How do you grip a surface where oily and charged side chains lie side by side? That was the problem posed by our target, a bacterial nucleotidyltransferase substrate binding protein of the HI0074 family. The site combined helices, which mixed hydrophobic and polar residues, with an acidic loop. Covering hydrocarbon is generally favorable, but a polar group stripped of its water needs a new partner.

Here was the target: MLRPVSKFEPMMKIDTTYLERCIAALERAYSLLIKSEVDTIEYDMFRSASIKEFEIILEQAGKLLRKALKPYFHSPKEVDRMVFKNVFRNAVLRDLITDEQCERWLQYRDNRNNTAHDYGVNFANETLVFLPQFIKDSMDLSAVLKNQNDQ

And here was the starting design, a helical minibinder of 68 residues: NKKRERELKILQLILIALLKQLKEAQKEAAEKGSTEASESFIESTKEFIRIVQANIEKVKKKIEAENQ

Computed backbone of the complex, before any changes:
């Protein structure tokens, strides 16, 4: 059984306020996007906003999960150096997310990497397909992280 | 025309994803009981589905008009 490691690792307050704001912004940007007609300035604006919020939320998910994981490790710096995929796999081991959610989070990261290296509209449009599930997964993660504050 | 067909495909994939998401959320609510959060999520997902369905029909009409 693992327990928090030491008085040098503070009782972590996981501040989800910024993450929650970004999720709300994504949900609104996505709603406006799907209401917009392709080939309009509005469509391009809402697509860009949706992609940007997706990227921010993905970074925040990794950052906040690292904070939540630190009490379980003897050396907190080990968690800071942990690659994204291992952060999420460790979250499964601590029952913070399910195996199914973890697989989706890894796919989201792969999509972000492709989008960052490709300027094609097709990759941006493929991102839009998974955003409804991404919003749900992000809301679920935010709720779990808030629950850590009560423990 | 190729552009509109691509738009239709993307919308159809989004609709499939939303329908799966709705089904899973409704199943979870039935098994674990409804909460304010789960009810809000289900209603939001239903709204997205209605919007996407309307846009699919709009695009289909544009494609049909161009083929006639």

Every structure and every effect on binding here was computed from a predicted complex, not measured. All replacements were in the binder, and each mutant was built on the best design so far and compared with it. Only improvements were carried forward.

We begin with E7Q/A37L, which was predicted to leave the binder holding the target more tightly. In the binder's first helix, Gln7 kept the contact Glu7 had with target Val38 and added a hydrogen bond to the backbone of target Ser36. In the second helix, Leu37 reached target Met139, where alanine had found no stable partner. Binder Arg4 also gained a salt bridge to target Glu37, and binder Val52 a contact with target Ile34. Removing a negative charge beside an acidic loop may have helped, but neither replacement was tested alone. Both were kept.

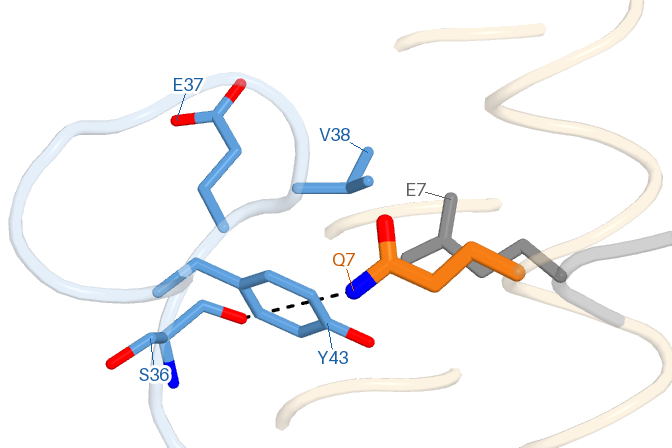
E7Q near target Ser36, Glu37 and Val38, with the old side chain gray, the new one orange and target residues blue. Only one of the repeated predictions is pictured each time, with dashes for its possible hydrogen bonds; the text follows the consensus of the predictions, so the two can differ.

The computed verdict on I10V/F48N was reduced binding. In the second helix, Phe48 had rested against target Tyr30, Ser31 and Ile34, and asparagine kept only Ile34. In the first, shortening Ile10 preserved contact with target Asn125 but lost target Leu128. Both replacements removed hydrophobic surface, so either could have been responsible.

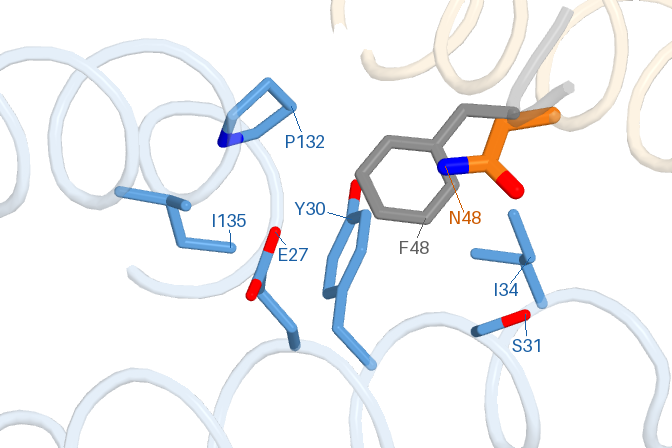
F48N with target Tyr30, Ser31 and Ile34.

Versus the best design so far, L13M/I51E was predicted to be the weaker binder. Met13 sat against target Val129, which leucine had only grazed. Ile51, a turn along from Phe48, had touched target Ile34 and Lys35; glutamate formed a salt bridge with the lysine but let go of Ile34, as did binder Phe48. Perhaps an ion pair could not repay the lost packing.

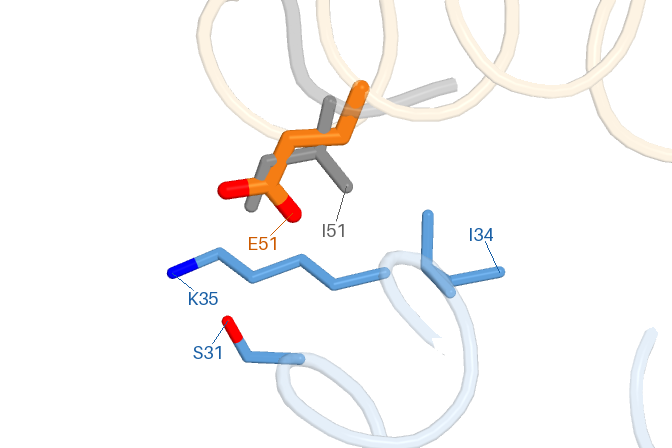
I51E with target Ser31, Ile34 and Lys35.

The F48H mutant, built from the same design, was modelled as the weaker partner for the target. Histidine hydrogen-bonded to target Ser31 and still touched Ile34, but lost Tyr30. This single replacement suggested that the patch preferred a larger, oilier ring to an extra hydrogen bond.

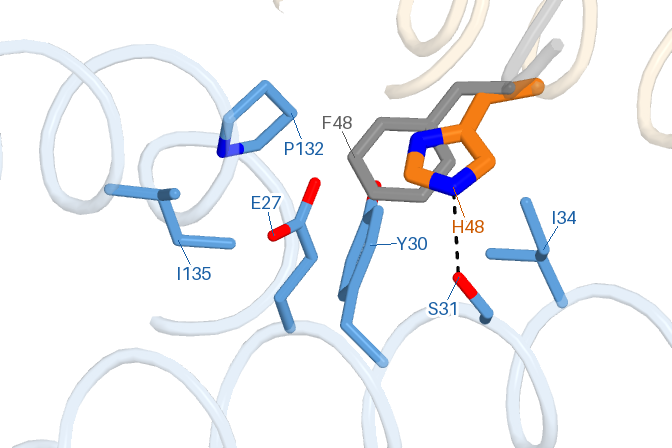
F48H beside target Tyr30, Ser31 and Ile34.

For this binder, K62H was predicted to be about neutral. Lys62, near the end of the second helix, had formed a salt bridge with target Glu37, which histidine hardly reached. That bridge apparently contributed little, as is common where water competes for the charges. Lysine stayed.

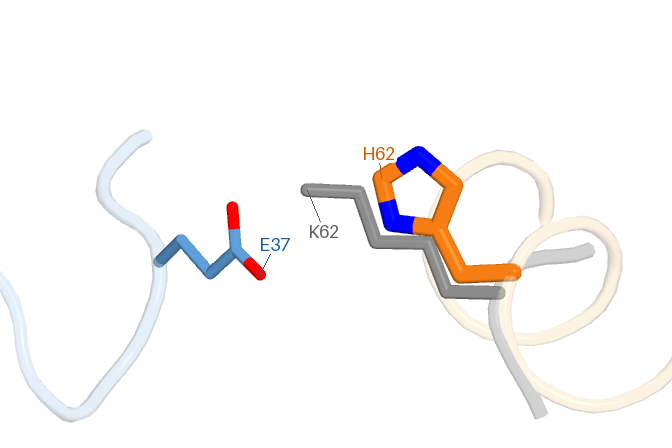
K62H with target Glu37.

Next came L18F: by prediction, a far worse binder. Leu18, in the first helix, had lain against target Pro132, and with phenylalanine there the complex could not be modelled reliably. The rigid ring may have been too bulky, though no dependable contacts were available to confirm it.

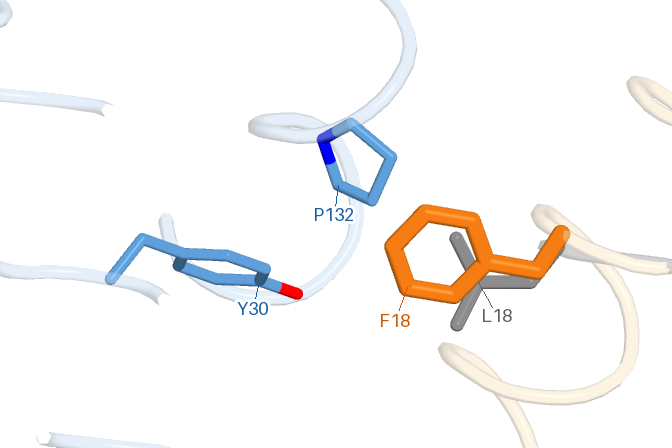
L18F with target Tyr30 and Pro132.

F48Y/I51Y was expected to leave the binder attached far less tightly. The original pair had covered target Tyr30, Ser31, Ile34 and Lys35, whereas the mutant had no trustworthy placement. Two tyrosines on neighboring turns might have crowded the interface or buried a hydroxyl without a partner.

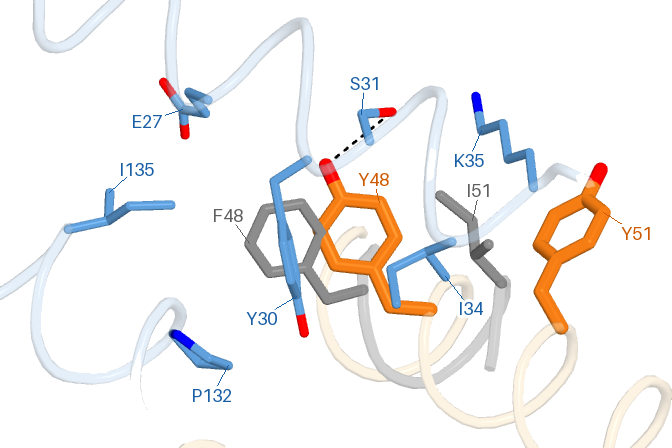
F48Y/I51Y with target Tyr30, Ser31, Ile34 and Lys35.

For I10R, the predicted verdict was weaker binding. Like isoleucine, arginine touched target Asn125 and Leu128, and it added a hydrogen bond to Asn125. But binder Gln7, a turn away, lost its bond to the backbone of target Ser36, so the long side chain may have unsettled its neighbor.

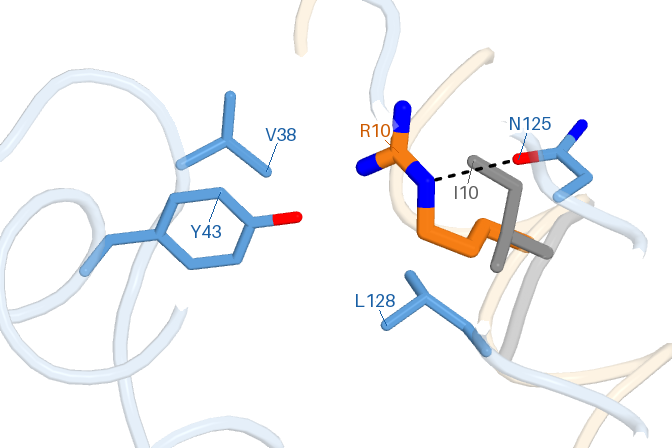
I10R with target Asn125 and Leu128.

Against the best design so far, L18F/Q21K was computed to be much the weaker binder. Leu18 and Gln21 had both leaned on target Pro132, with the glutamine also bonding to the backbone of target Gln133. No convincing bound arrangement emerged. L18F had done the same alone, so the lysine's own effect remained unknown.

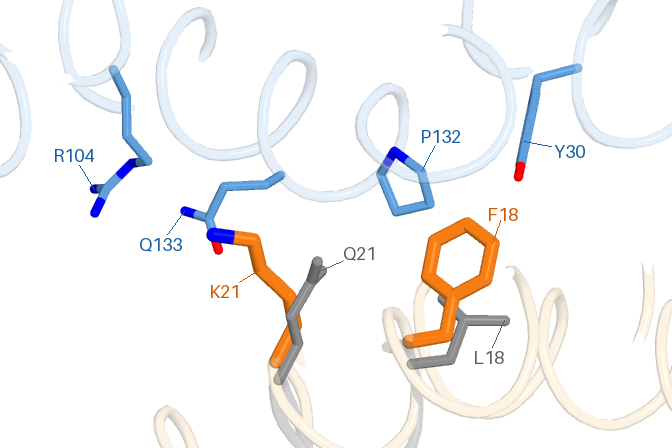
L18F/Q21K, laid onto the earlier design's pose, with target Pro132 and Gln133.

The L11Y mutant came out as the weaker binder in the predictions. Leu11, in the first helix, had only brushed target Ile34. Tyrosine bonded to the backbone of target Ser36, but binder Gln7 lost its own bond there, while binder Arg4 and Ile14 parted from target Glu37 and Leu128, respectively. The new bond seemed to come at the expense of existing contacts.

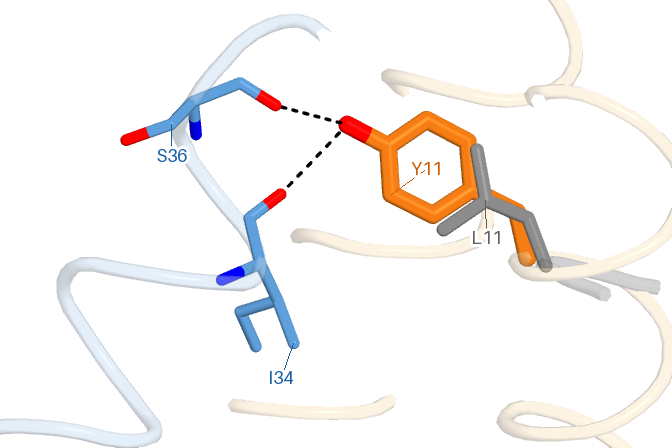
L11Y with target Ile34 and Ser36.

F48V/I51D was predicted to hinder binding. Both original side chains had pressed on target Ile34; now Val48 scarcely reached it and Asp51 touched only target Lys35. Binder Gln7 and Gln21 also lost their bonds to the target backbone, suggesting that shrinking this hydrophobic pair disturbed the other helix too.

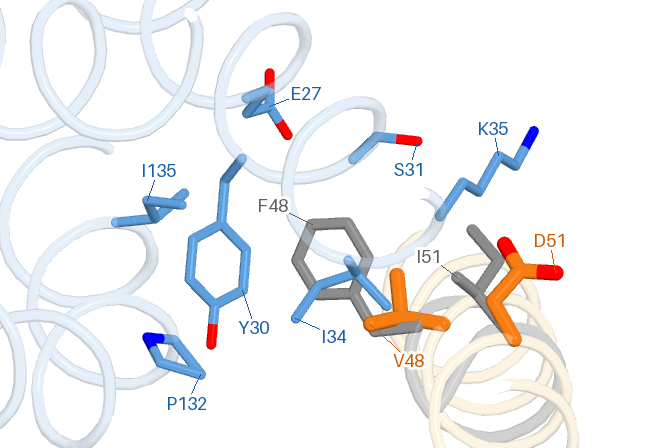
F48V/I51D with target Tyr30, Ile34 and Lys35.

Then S44D/F48S: in the calculations, a much poorer binder. Ser44, in the second helix, had lightly touched target Glu27, so aspartate may have brought like charges together, while serine at 48 removed the ring covering target Tyr30 and Ile34. The mutant could not be placed with confidence, and the two effects could not be separated.

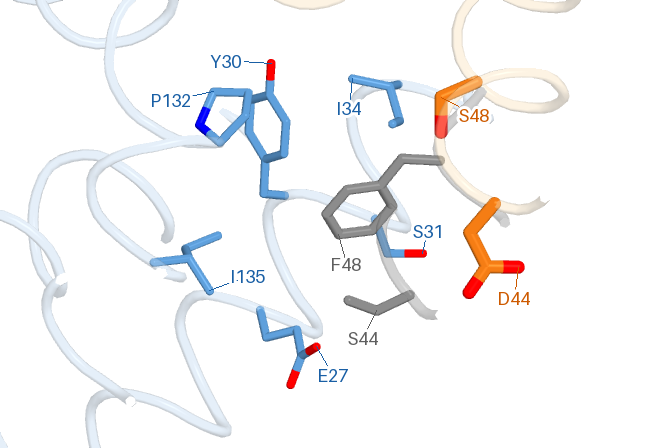
S44D/F48S with target Glu27, Tyr30 and Ile34.

L13A/K62Y was predicted to loosen the binder's hold. Alanine at 13, like leucine, only grazed target Val129, and Tyr62 gave up the salt bridge to target Glu37. Since K62H had lost that bridge without evident cost, the contacts did not explain this result.

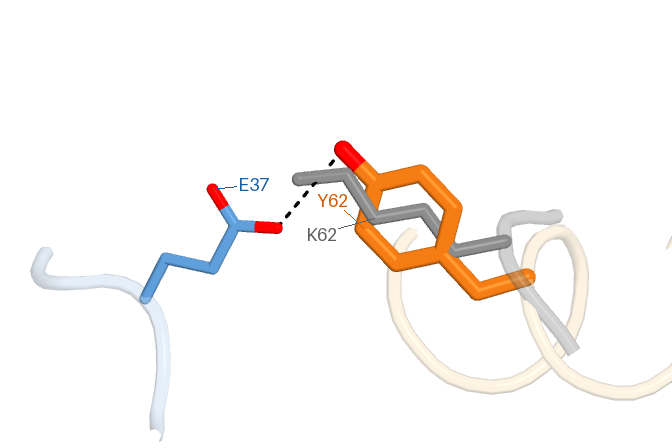
K62Y with target Glu37.

The computed verdict on R4H was essentially unchanged binding. Arg4, at the start of the first helix, had paired with target Glu37, and histidine made only glancing contact. This bridge also looked dispensable, but with nothing gained, arginine remained.

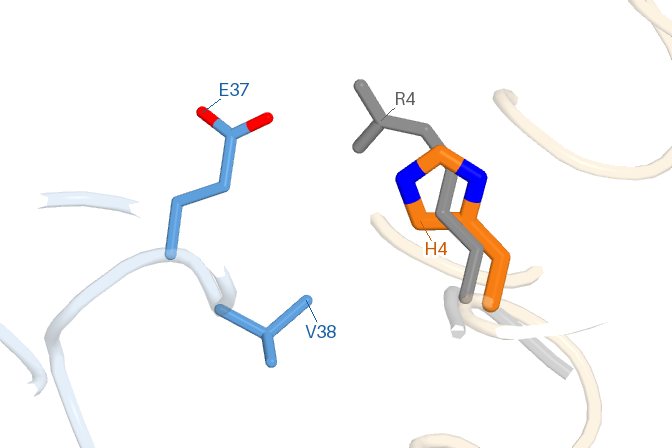
R4H with target Glu37 and Val38.

Compared with the best design so far, Q7I/L37F was predicted to bind far more weakly. Isoleucine's side chain could not supply Gln7's hydrogen bond to target Ser36, and phenylalanine put more bulk where Leu37 had met target Met139. Either might have mattered, and there was no reliable complex to inspect.

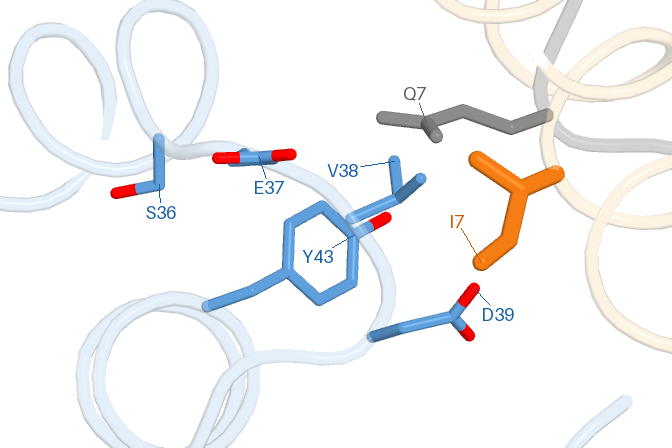
Q7I with target Ser36, Glu37, Val38 and Asp39.

The I51F/N55F mutant was modelled as a far weaker partner, with no well-defined position on the target. Ile51 had fitted against target Ile34 and Lys35, and Asn55, a turn further on, had bonded to the backbone of that Ile34. Phenyl rings cannot make such a bond, and these may also have been too large.

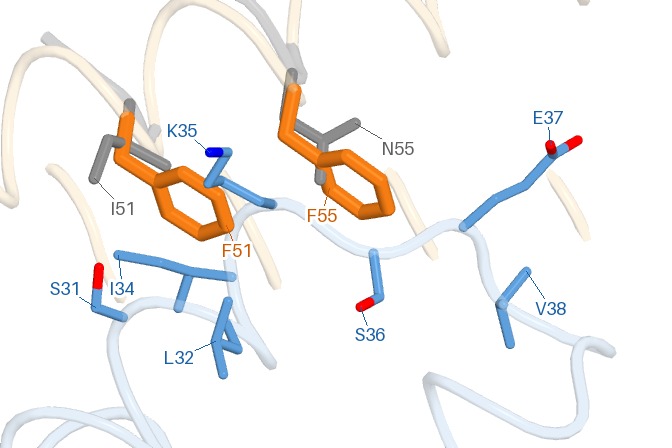
I51F/N55F, laid onto the earlier design's pose, with target Ile34, Lys35 and Ser36.

R4Q was expected to make little difference to binding. Glutamine gave up arginine's salt bridge and barely met target Glu37, echoing the histidine result and suggesting again that this charge was optional. It was not adopted.

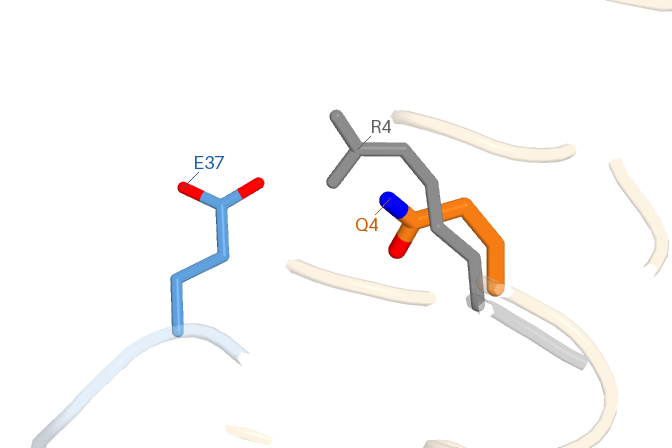
R4Q with target Glu37.

Next came A29V/I51E: by prediction, a worse binder. Position 29, in the first helix, made no lasting target contact with either side chain. Glu51 again paired with target Lys35, and again both it and binder Phe48 lost target Ile34. The repetition pointed toward the glutamate, although it was never tested alone.

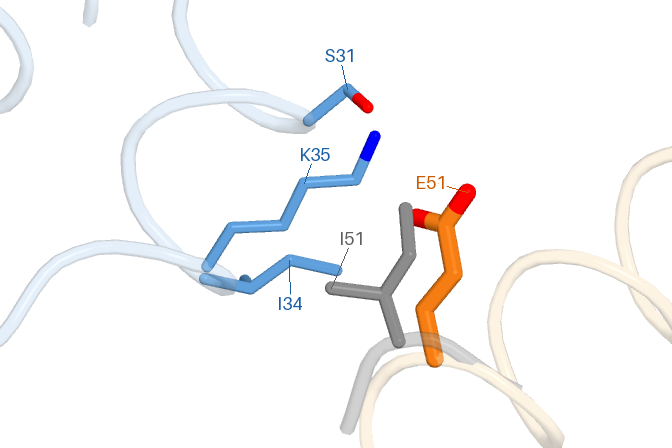
I51E beside target Ser31, Ile34 and Lys35.

F41Q was predicted to leave the binder holding the target far more tightly. Phe41, in the second helix, had simply rested on target Lys136. Glutamine kept that contact and added hydrogen bonds to the lysine's backbone and to target Asp140. Binder Phe48 also gained target Ile135, although binder Leu37 lost target Met139. An amide probably suited this charged part of the site better than a phenyl ring, and the replacement was kept.

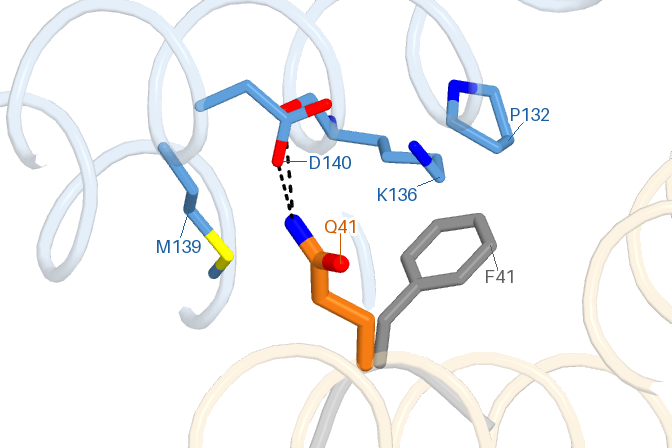
F41Q with target Lys136, Met139 and Asp140.

The best design overall therefore carried E7Q/A37L/F41Q. Its interface was modelled with confidence, and it was predicted to bind far better than the start.

Its sequence was: NKKRERQLKILQLILIALLKQLKEAQKEAAEKGSTELSESQIESTKEFIRIVQANIEKVKKKIEAENQ

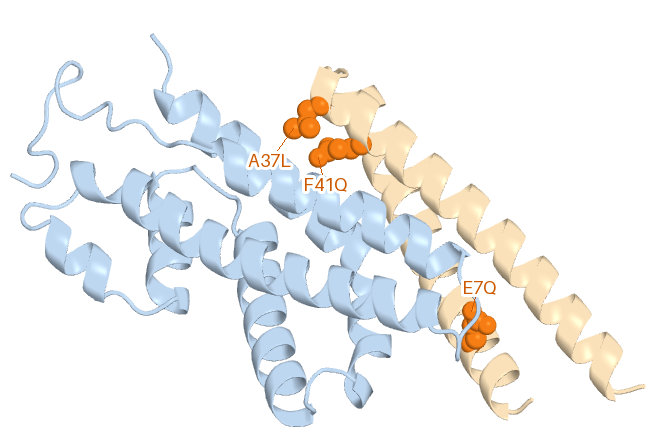
The whole final complex, with the target pale blue, the binder pale orange and side chains that differ from the start as orange spheres.

So what did this target want from a binder? The predictions favored a closely fitted hydrophobic center: binder Phe48 over target Tyr30 and Ile34, binder Ile51 beside it, binder Leu18 on target Pro132, and binder Ile10 against target Asn125. They argued against an aromatic ring at binder positions 11 or 18, arginine at 10, and smaller or more polar residues at 48. Acids and aromatics at 51 also fared poorly, though always alongside other replacements.

Around that center, the predictions favored neutral amides that could bond to the target backbone, as binder Gln7, Gln21, Gln41 and Asn55 did, with only Gln41's benefit shown in isolation. Either salt bridge to target Glu37 appeared expendable on its own. The pattern to aim for, on these predictions, was to give the polar rim hydrogen-bonding partners while preserving the central packing and the backbone bonds already in place.